# A minibinder against an HTH cro/C1-type domain, one replacement at a time

The binder covered a largely hydrophobic surface of its target, an HTH cro/C1-type domain-containing protein, made up of a short exposed strand and the helices and loops around it. The binder itself had 64 residues, with two strands and two helices.

Target sequence: MQISSLGAAIRRYRKVAGLTQAELGEKTGFDPKTISRFETGIYMPSIEALFLLANVLDVQLKAFFADMNDEDEQRAYLFGVIHKATPKDLGKLIAAVDQALSKP

Starting binder: SEDDEEVEIVLVPDGNPEVPAEEAGRAGGAALKITKAELRNLPDDEAEFDALFERLLRRKRAAQ

All the structures and outcomes described here were computed, and none was measured in an experiment.

At the start, binder Val19 and Ala21 made backbone hydrogen bonds to target Met44 and Ile42, along the exposed strand and the loop leading into it. Binder Leu39 and Leu42 lay against target Phe65, while the binder's second helix covered target Ile47, Phe51 and Leu61. Each mutant carried one replacement and was compared with the incumbent, the best design up to that point.

## E46Q

Glu46, in the binder's second helix, rested against target Phe51. E46Q left the predicted affinity about as it was. Glutamine kept the contact, and elsewhere binder Val12 picked up one with target Ser46. The two side chains are nearly the same shape, so the charge probably counted for little. The starting design remained the incumbent.

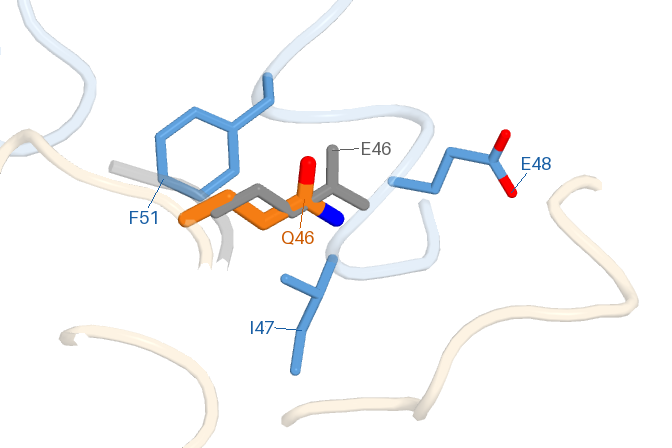
E46Q beside target Ile47, Glu48 and Phe51, with the old side chain in gray, the new one in orange and target residues in blue. In every panel, a dashed line is a polar contact in that particular model; the description keeps to bonds found in a majority of the models.

## D44F

Binder Asp44, in the loop before the second helix, touched target Gln60 and hydrogen-bonded to the backbone of target Leu61. With D44F, the predicted affinity fell sharply, and the mutant could not be placed reliably on the target. A phenyl ring cannot take over that hydrogen bond, which may have anchored the loop. Asp44 stayed.

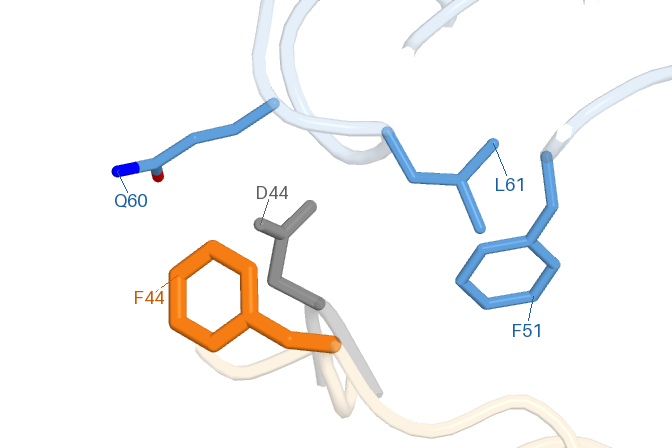
D44F with target Phe51, Gln60 and Leu61.

## E18K

Glu18, on the binder's second strand, hydrogen-bonded to target Thr34 and lay against both it and Tyr43. When binding was computed for E18K, the replacement neither helped nor hurt appreciably, and it was not kept. Lysine preserved those contacts and reached target Phe38, while binder Pro17 gained a backbone hydrogen bond to target Ser46. The site seemed indifferent to the sign of the charge.

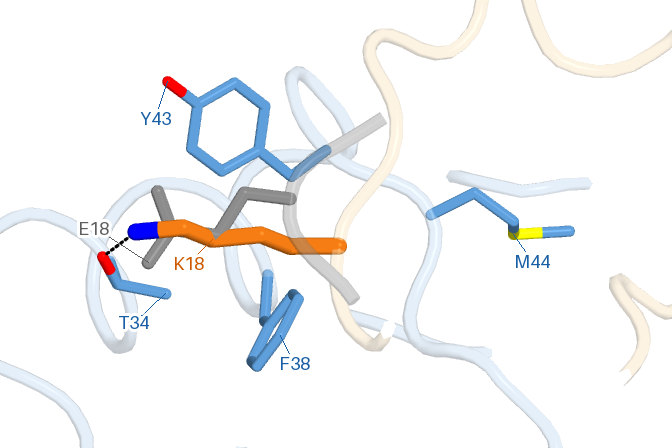
E18K among target Thr34, Phe38, Tyr43 and Met44.

## D44L

D44L put an aliphatic side chain where the binder's aspartate had met target Gln60 and the Leu61 backbone. It was a setback for predicted binding and was dropped. Again no trustworthy binding geometry emerged. Leucine branches much as aspartate does, so the loss of the polar group, more than bulk alone, was the likely common cause in both mutants.

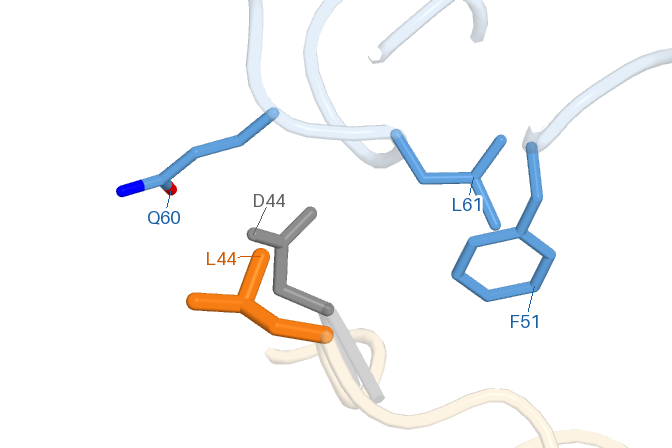
D44L with target Phe51, Gln60 and Leu61.

## D45F

The next residue in the binder's loop, Asp45, only grazed target Phe51. D45F greatly weakened the predicted affinity, and the incumbent stood. The mutant's position on the target was uncertain, and so slight an original contact did not explain the loss. Aspartate often stabilizes the start of a helix, and it may have done so here.

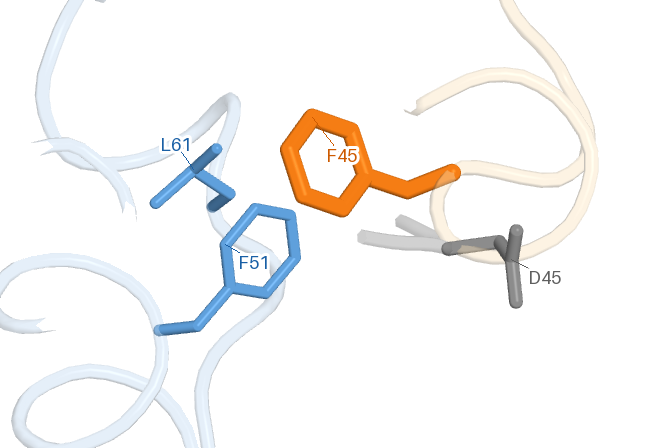
D45F, laid onto the earlier design's pose, with target Phe51 and Leu61.

## A24I

Ala24, in the loop after the binder's second strand, made no consistent contact with the target. With A24I, the predicted affinity rose substantially. Isoleucine reached target Ile3 and Met44, apparently covering a hydrophobic patch for which a methyl group had been too short. This mutant became the incumbent, and A24I was carried forward.

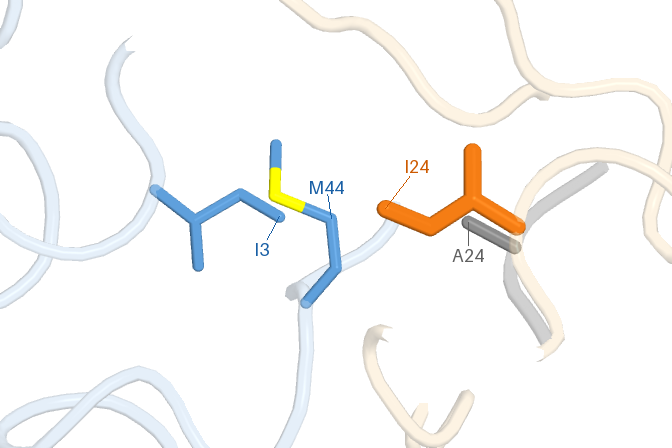
A24I beside target Ile3 and Met44.

## F49L

Phe49, on the binder's second helix, sat against target Ile47, Phe51 and Leu61. On evaluation, F49L hurt predicted binding, so Phe49 stayed. Leucine still touched the same residues, although binder Asp14 lost its packing against target Glu48. Leucine may have fitted this hydrophobic surface less closely than the ring had.

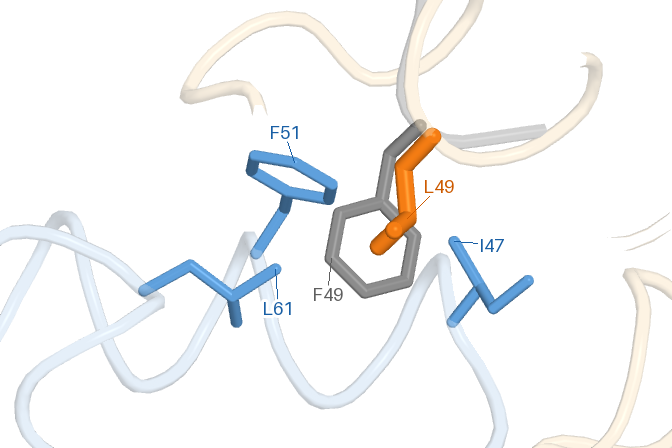
F49L with target Ile47, Phe51 and Leu61.

## V19G

Binder Val19 paired with target Met44, backbone to backbone. Introduced into the incumbent, V19G was a major setback for modelled binding and was discarded. That pairing survived, but binder Pro17 lost target Phe30, and binder Glu18 lost both its hydrogen bond and its packing with target Thr34. Valine favors an extended backbone, and flexible glycine probably loosened the whole segment.

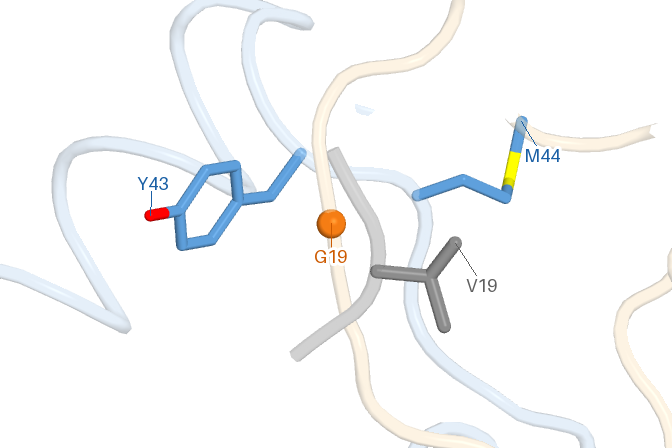
V19G alongside target Tyr43 and Met44.

## P20R

Pro20, on the same binder strand, leaned on target Tyr43. P20R left the computed affinity essentially unchanged, and proline was retained. Arginine also lay against the tyrosine, which suggested that this contact did not depend on the proline ring.

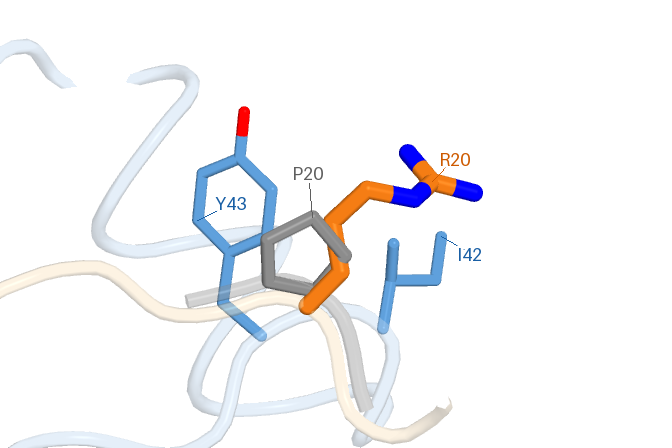
P20R near target Ile42 and Tyr43.

## I24P

The incumbent's Ile24 spanned target Ile3 and Met44. With I24P, the predicted affinity dropped steeply. Proline touched only Met44, and binder Pro20 came away from target Tyr43. Like alanine, proline seemed to lack the reach to cover the patch, and its constrained backbone may also have bent the loop. Ile24 stayed.

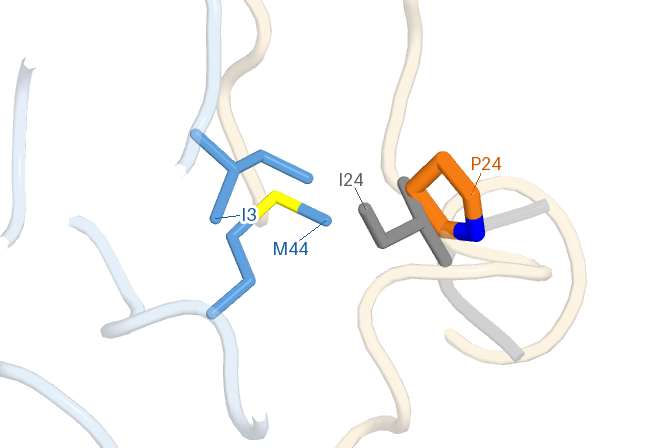
I24P beside target Ile3 and Met44.

## I9A

Ile9, on the binder's first strand, made only glancing contact with target Phe65. Binding was modelled for I9A, which hurt it badly and was rejected. The mutant had no well-defined placement on the target. The small direct contact did not account for this; isoleucine may have been supporting the strand or the binder's own core.

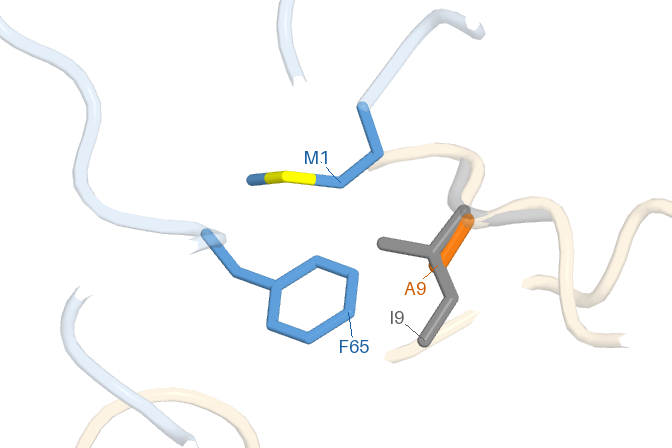
I9A with target Met1 and Phe65.

## F49I

F49I placed a beta-branched side chain where the binder's ring had met target Ile47, Phe51 and Leu61. It was a roughly neutral change for predicted binding and was not adopted. Isoleucine kept those partners, though binder Phe53 lost contact with target Ile47. An aromatic ring therefore seemed dispensable. Shape may have separated isoleucine from leucine, but their own contacts did not show how.

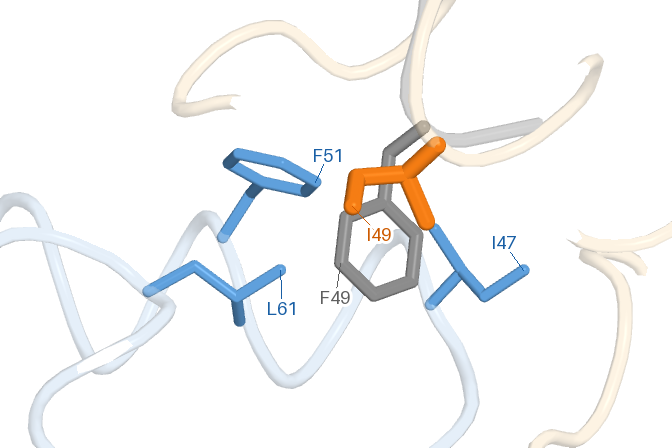
F49I with target Ile47, Phe51 and Leu61.

## D50K

Asp50, on the binder's second helix, just brushed target Ile47. D50K improved the predicted affinity. Lysine packed against Ile47, and its run of methylene groups plausibly suited that hydrophobic neighbor better than a short carboxylate had. The reversed charge might also have contributed, although no new salt bridge to the target appeared. The incumbent was now A24I/D50K.

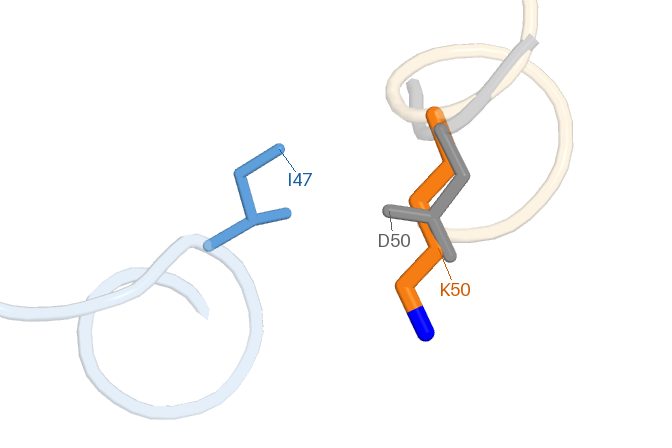
D50K beside target Ile47.

## V12W

Binder Val12, just past the first strand, lay against target Met44 and shared a backbone hydrogen bond with target Ile47. With V12W, the modelled affinity fell a long way, and valine was kept. Tryptophan held the backbone bond but touched Ser46 in place of Met44. Binder Asp14 and Arg40 lost hydrogen bonds to target Glu48 and Lys62, respectively, and binder Ile24 lost target Ile3. Such scattered losses suggested that the indole had shifted the binder on its site.

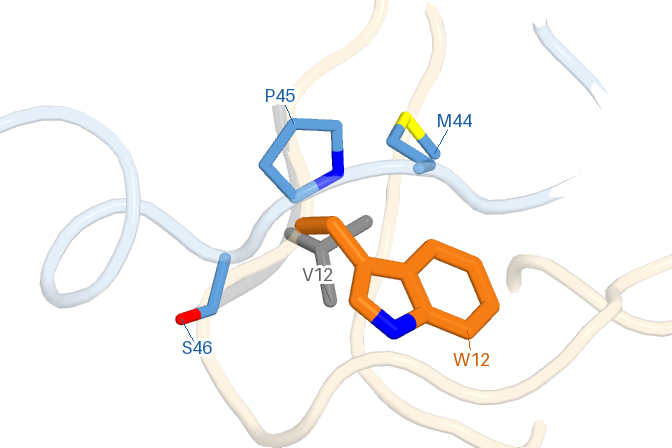
V12W with target Met44, Pro45 and Ser46.

## V12F

V12F put a single aromatic ring at the same binder position, where valine met target Met44 and the Ile47 backbone. In the prediction it hurt binding severely, and the incumbent stood. Phenylalanine also kept the backbone bond and exchanged Met44 for Ser46. Binder Asp14 again lost its hydrogen bond to target Glu48, and binder Ile9 lost target Phe65. Both aromatics were probably too large for the space.

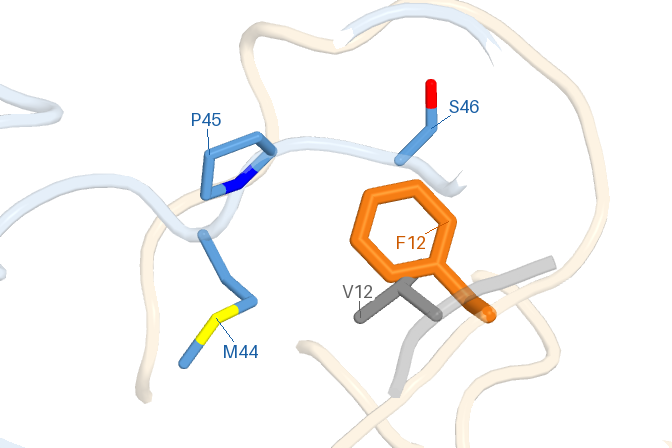
V12F with target Met44, Pro45 and Ser46.

## D14T

Binder Asp14, a loop residue, touched target Glu48 and hydrogen-bonded to its backbone, which brought two negative charges close together. Introduced here, D14T was a setback for predicted binding. Threonine removed the like-charge pairing but lost the hydrogen bond and only skimmed target Ser46 and Glu48. The bond and packing were apparently worth more than the repulsion cost, and Asp14 stayed.

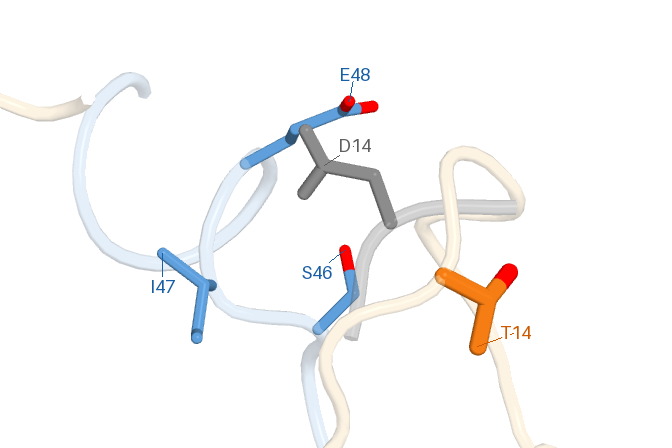
D14T near target Ser46, Ile47 and Glu48.

## V10F

In the incumbent, Val10 on the first strand touched target Ile3 and Met44. V10F left the predicted affinity much the same and was not carried forward. The ring kept both contacts and extended to target Met1. There seemed to be room for bulk near the target's N-terminus, but little to gain from it.

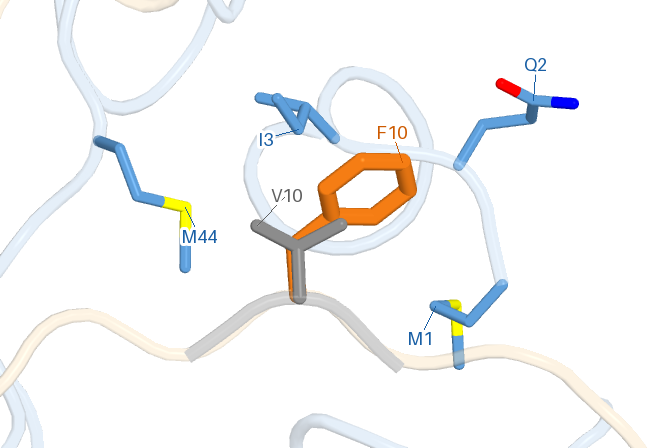
V10F with target Met1, Gln2, Ile3 and Met44.

## L39V

Leu39, on the binder's first helix, rested on target Phe65. With L39V, the computed affinity stayed about where it was, and leucine was retained. Valine still reached Phe65. Elsewhere, binder Lys36 gained a salt bridge to target Asp67, while binder Ile24 lost target Ile3. These changes may have offset each other, or the smaller side chain may simply have sufficed.

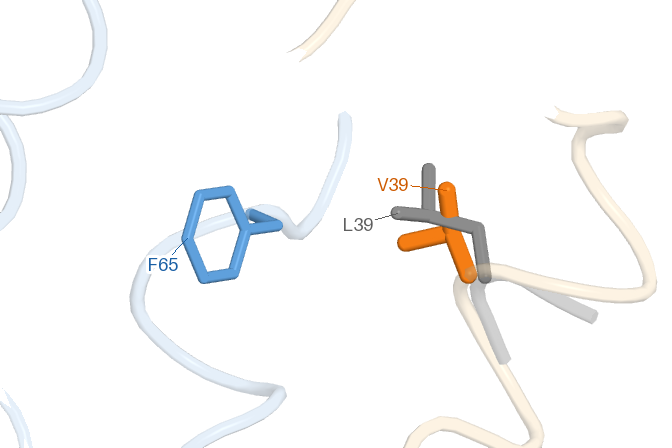
L39V beside target Phe65.

## E18Y

E18Y exchanged the binder's glutamate, with its hydrogen bond to target Thr34 and its packing against Thr34 and Tyr43, for a phenol. When evaluated, the replacement helped predicted binding. Tyrosine gave up the hydrogen bond but lay against target Phe30, Thr34, Phe38 and Tyr43, and the backbone of binder Pro17 gained a hydrogen bond to target Ser46. The lysine mutant had also gained contacts with Phe38 and Ser46 without benefit, so the likelier cause was the fit of a ring into this aromatic cluster, Phe30 included. This mutant became the incumbent.

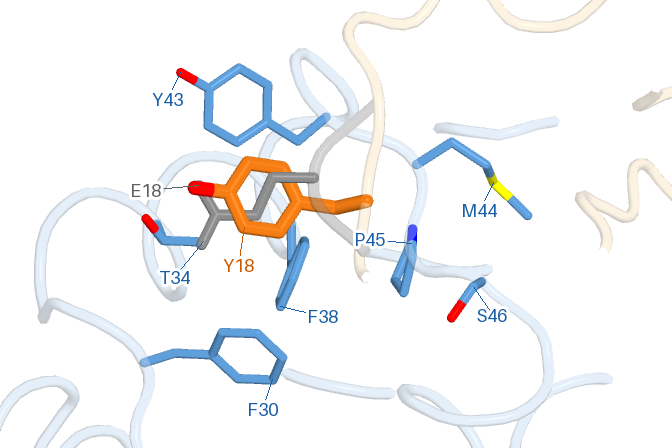
E18Y among target Phe30, Thr34, Phe38, Tyr43, Met44, Pro45 and Ser46.

## E18Y/A24I/D50K and what the target wants

The best design overall was E18Y/A24I/D50K. It was predicted to bind far better than the starting design, and its interface was modelled with confidence.

Final binder: SEDDEEVEIVLVPDGNPYVPAEEIGRAGGAALKITKAELRNLPDDEAEFKALFERLLRRKRAAQ

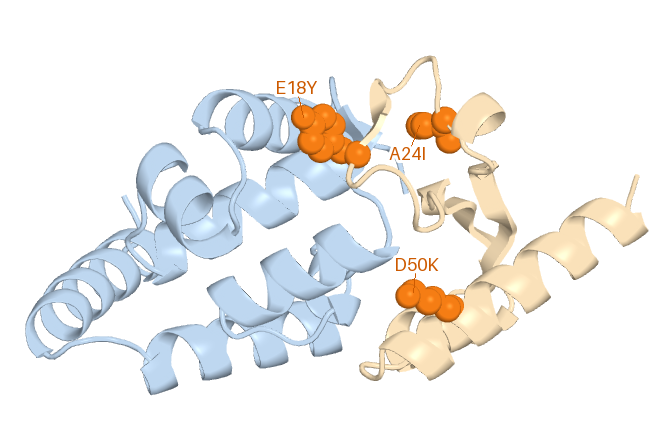
The whole final complex, with the target in pale blue, the binder in pale orange and the side chains of E18Y/A24I/D50K as orange spheres.

The predictions favored a binder that paired with the target's exposed strand and covered the hydrophobic surface on either side. Each retained replacement added packing: tyrosine at binder position 18 against the target's Phe30, Phe38 and Tyr43 cluster, lysine at 50 against target Ile47 and, with the largest gain, isoleucine at 24 against target Ile3 and Met44.

They also favored keeping the binder's framework. That meant compact valine at 12, strand-forming Ile9 and Val19, and phenylalanine or isoleucine at 49 over target Ile47, Phe51 and Leu61. Aspartate was preferred at binder positions 14 and 44, where it bonded to the target's backbone, and at 45, where it made little direct contact. Binder positions 10, 20, 39 and 46 each tolerated the one alternative tried.

The changes to avoid in the binder, on these predictions, were aromatic bulk at 12, hydrophobic residues at 44 or 45, threonine at 14, leucine at 49, alanine at 9, glycine at 19 and proline at 24. Sparse contact was no guarantee that a position was free to change: it marked room for added packing at 24 and 50, but at 9 and 45 it belonged to residues that may have been holding the binder in shape.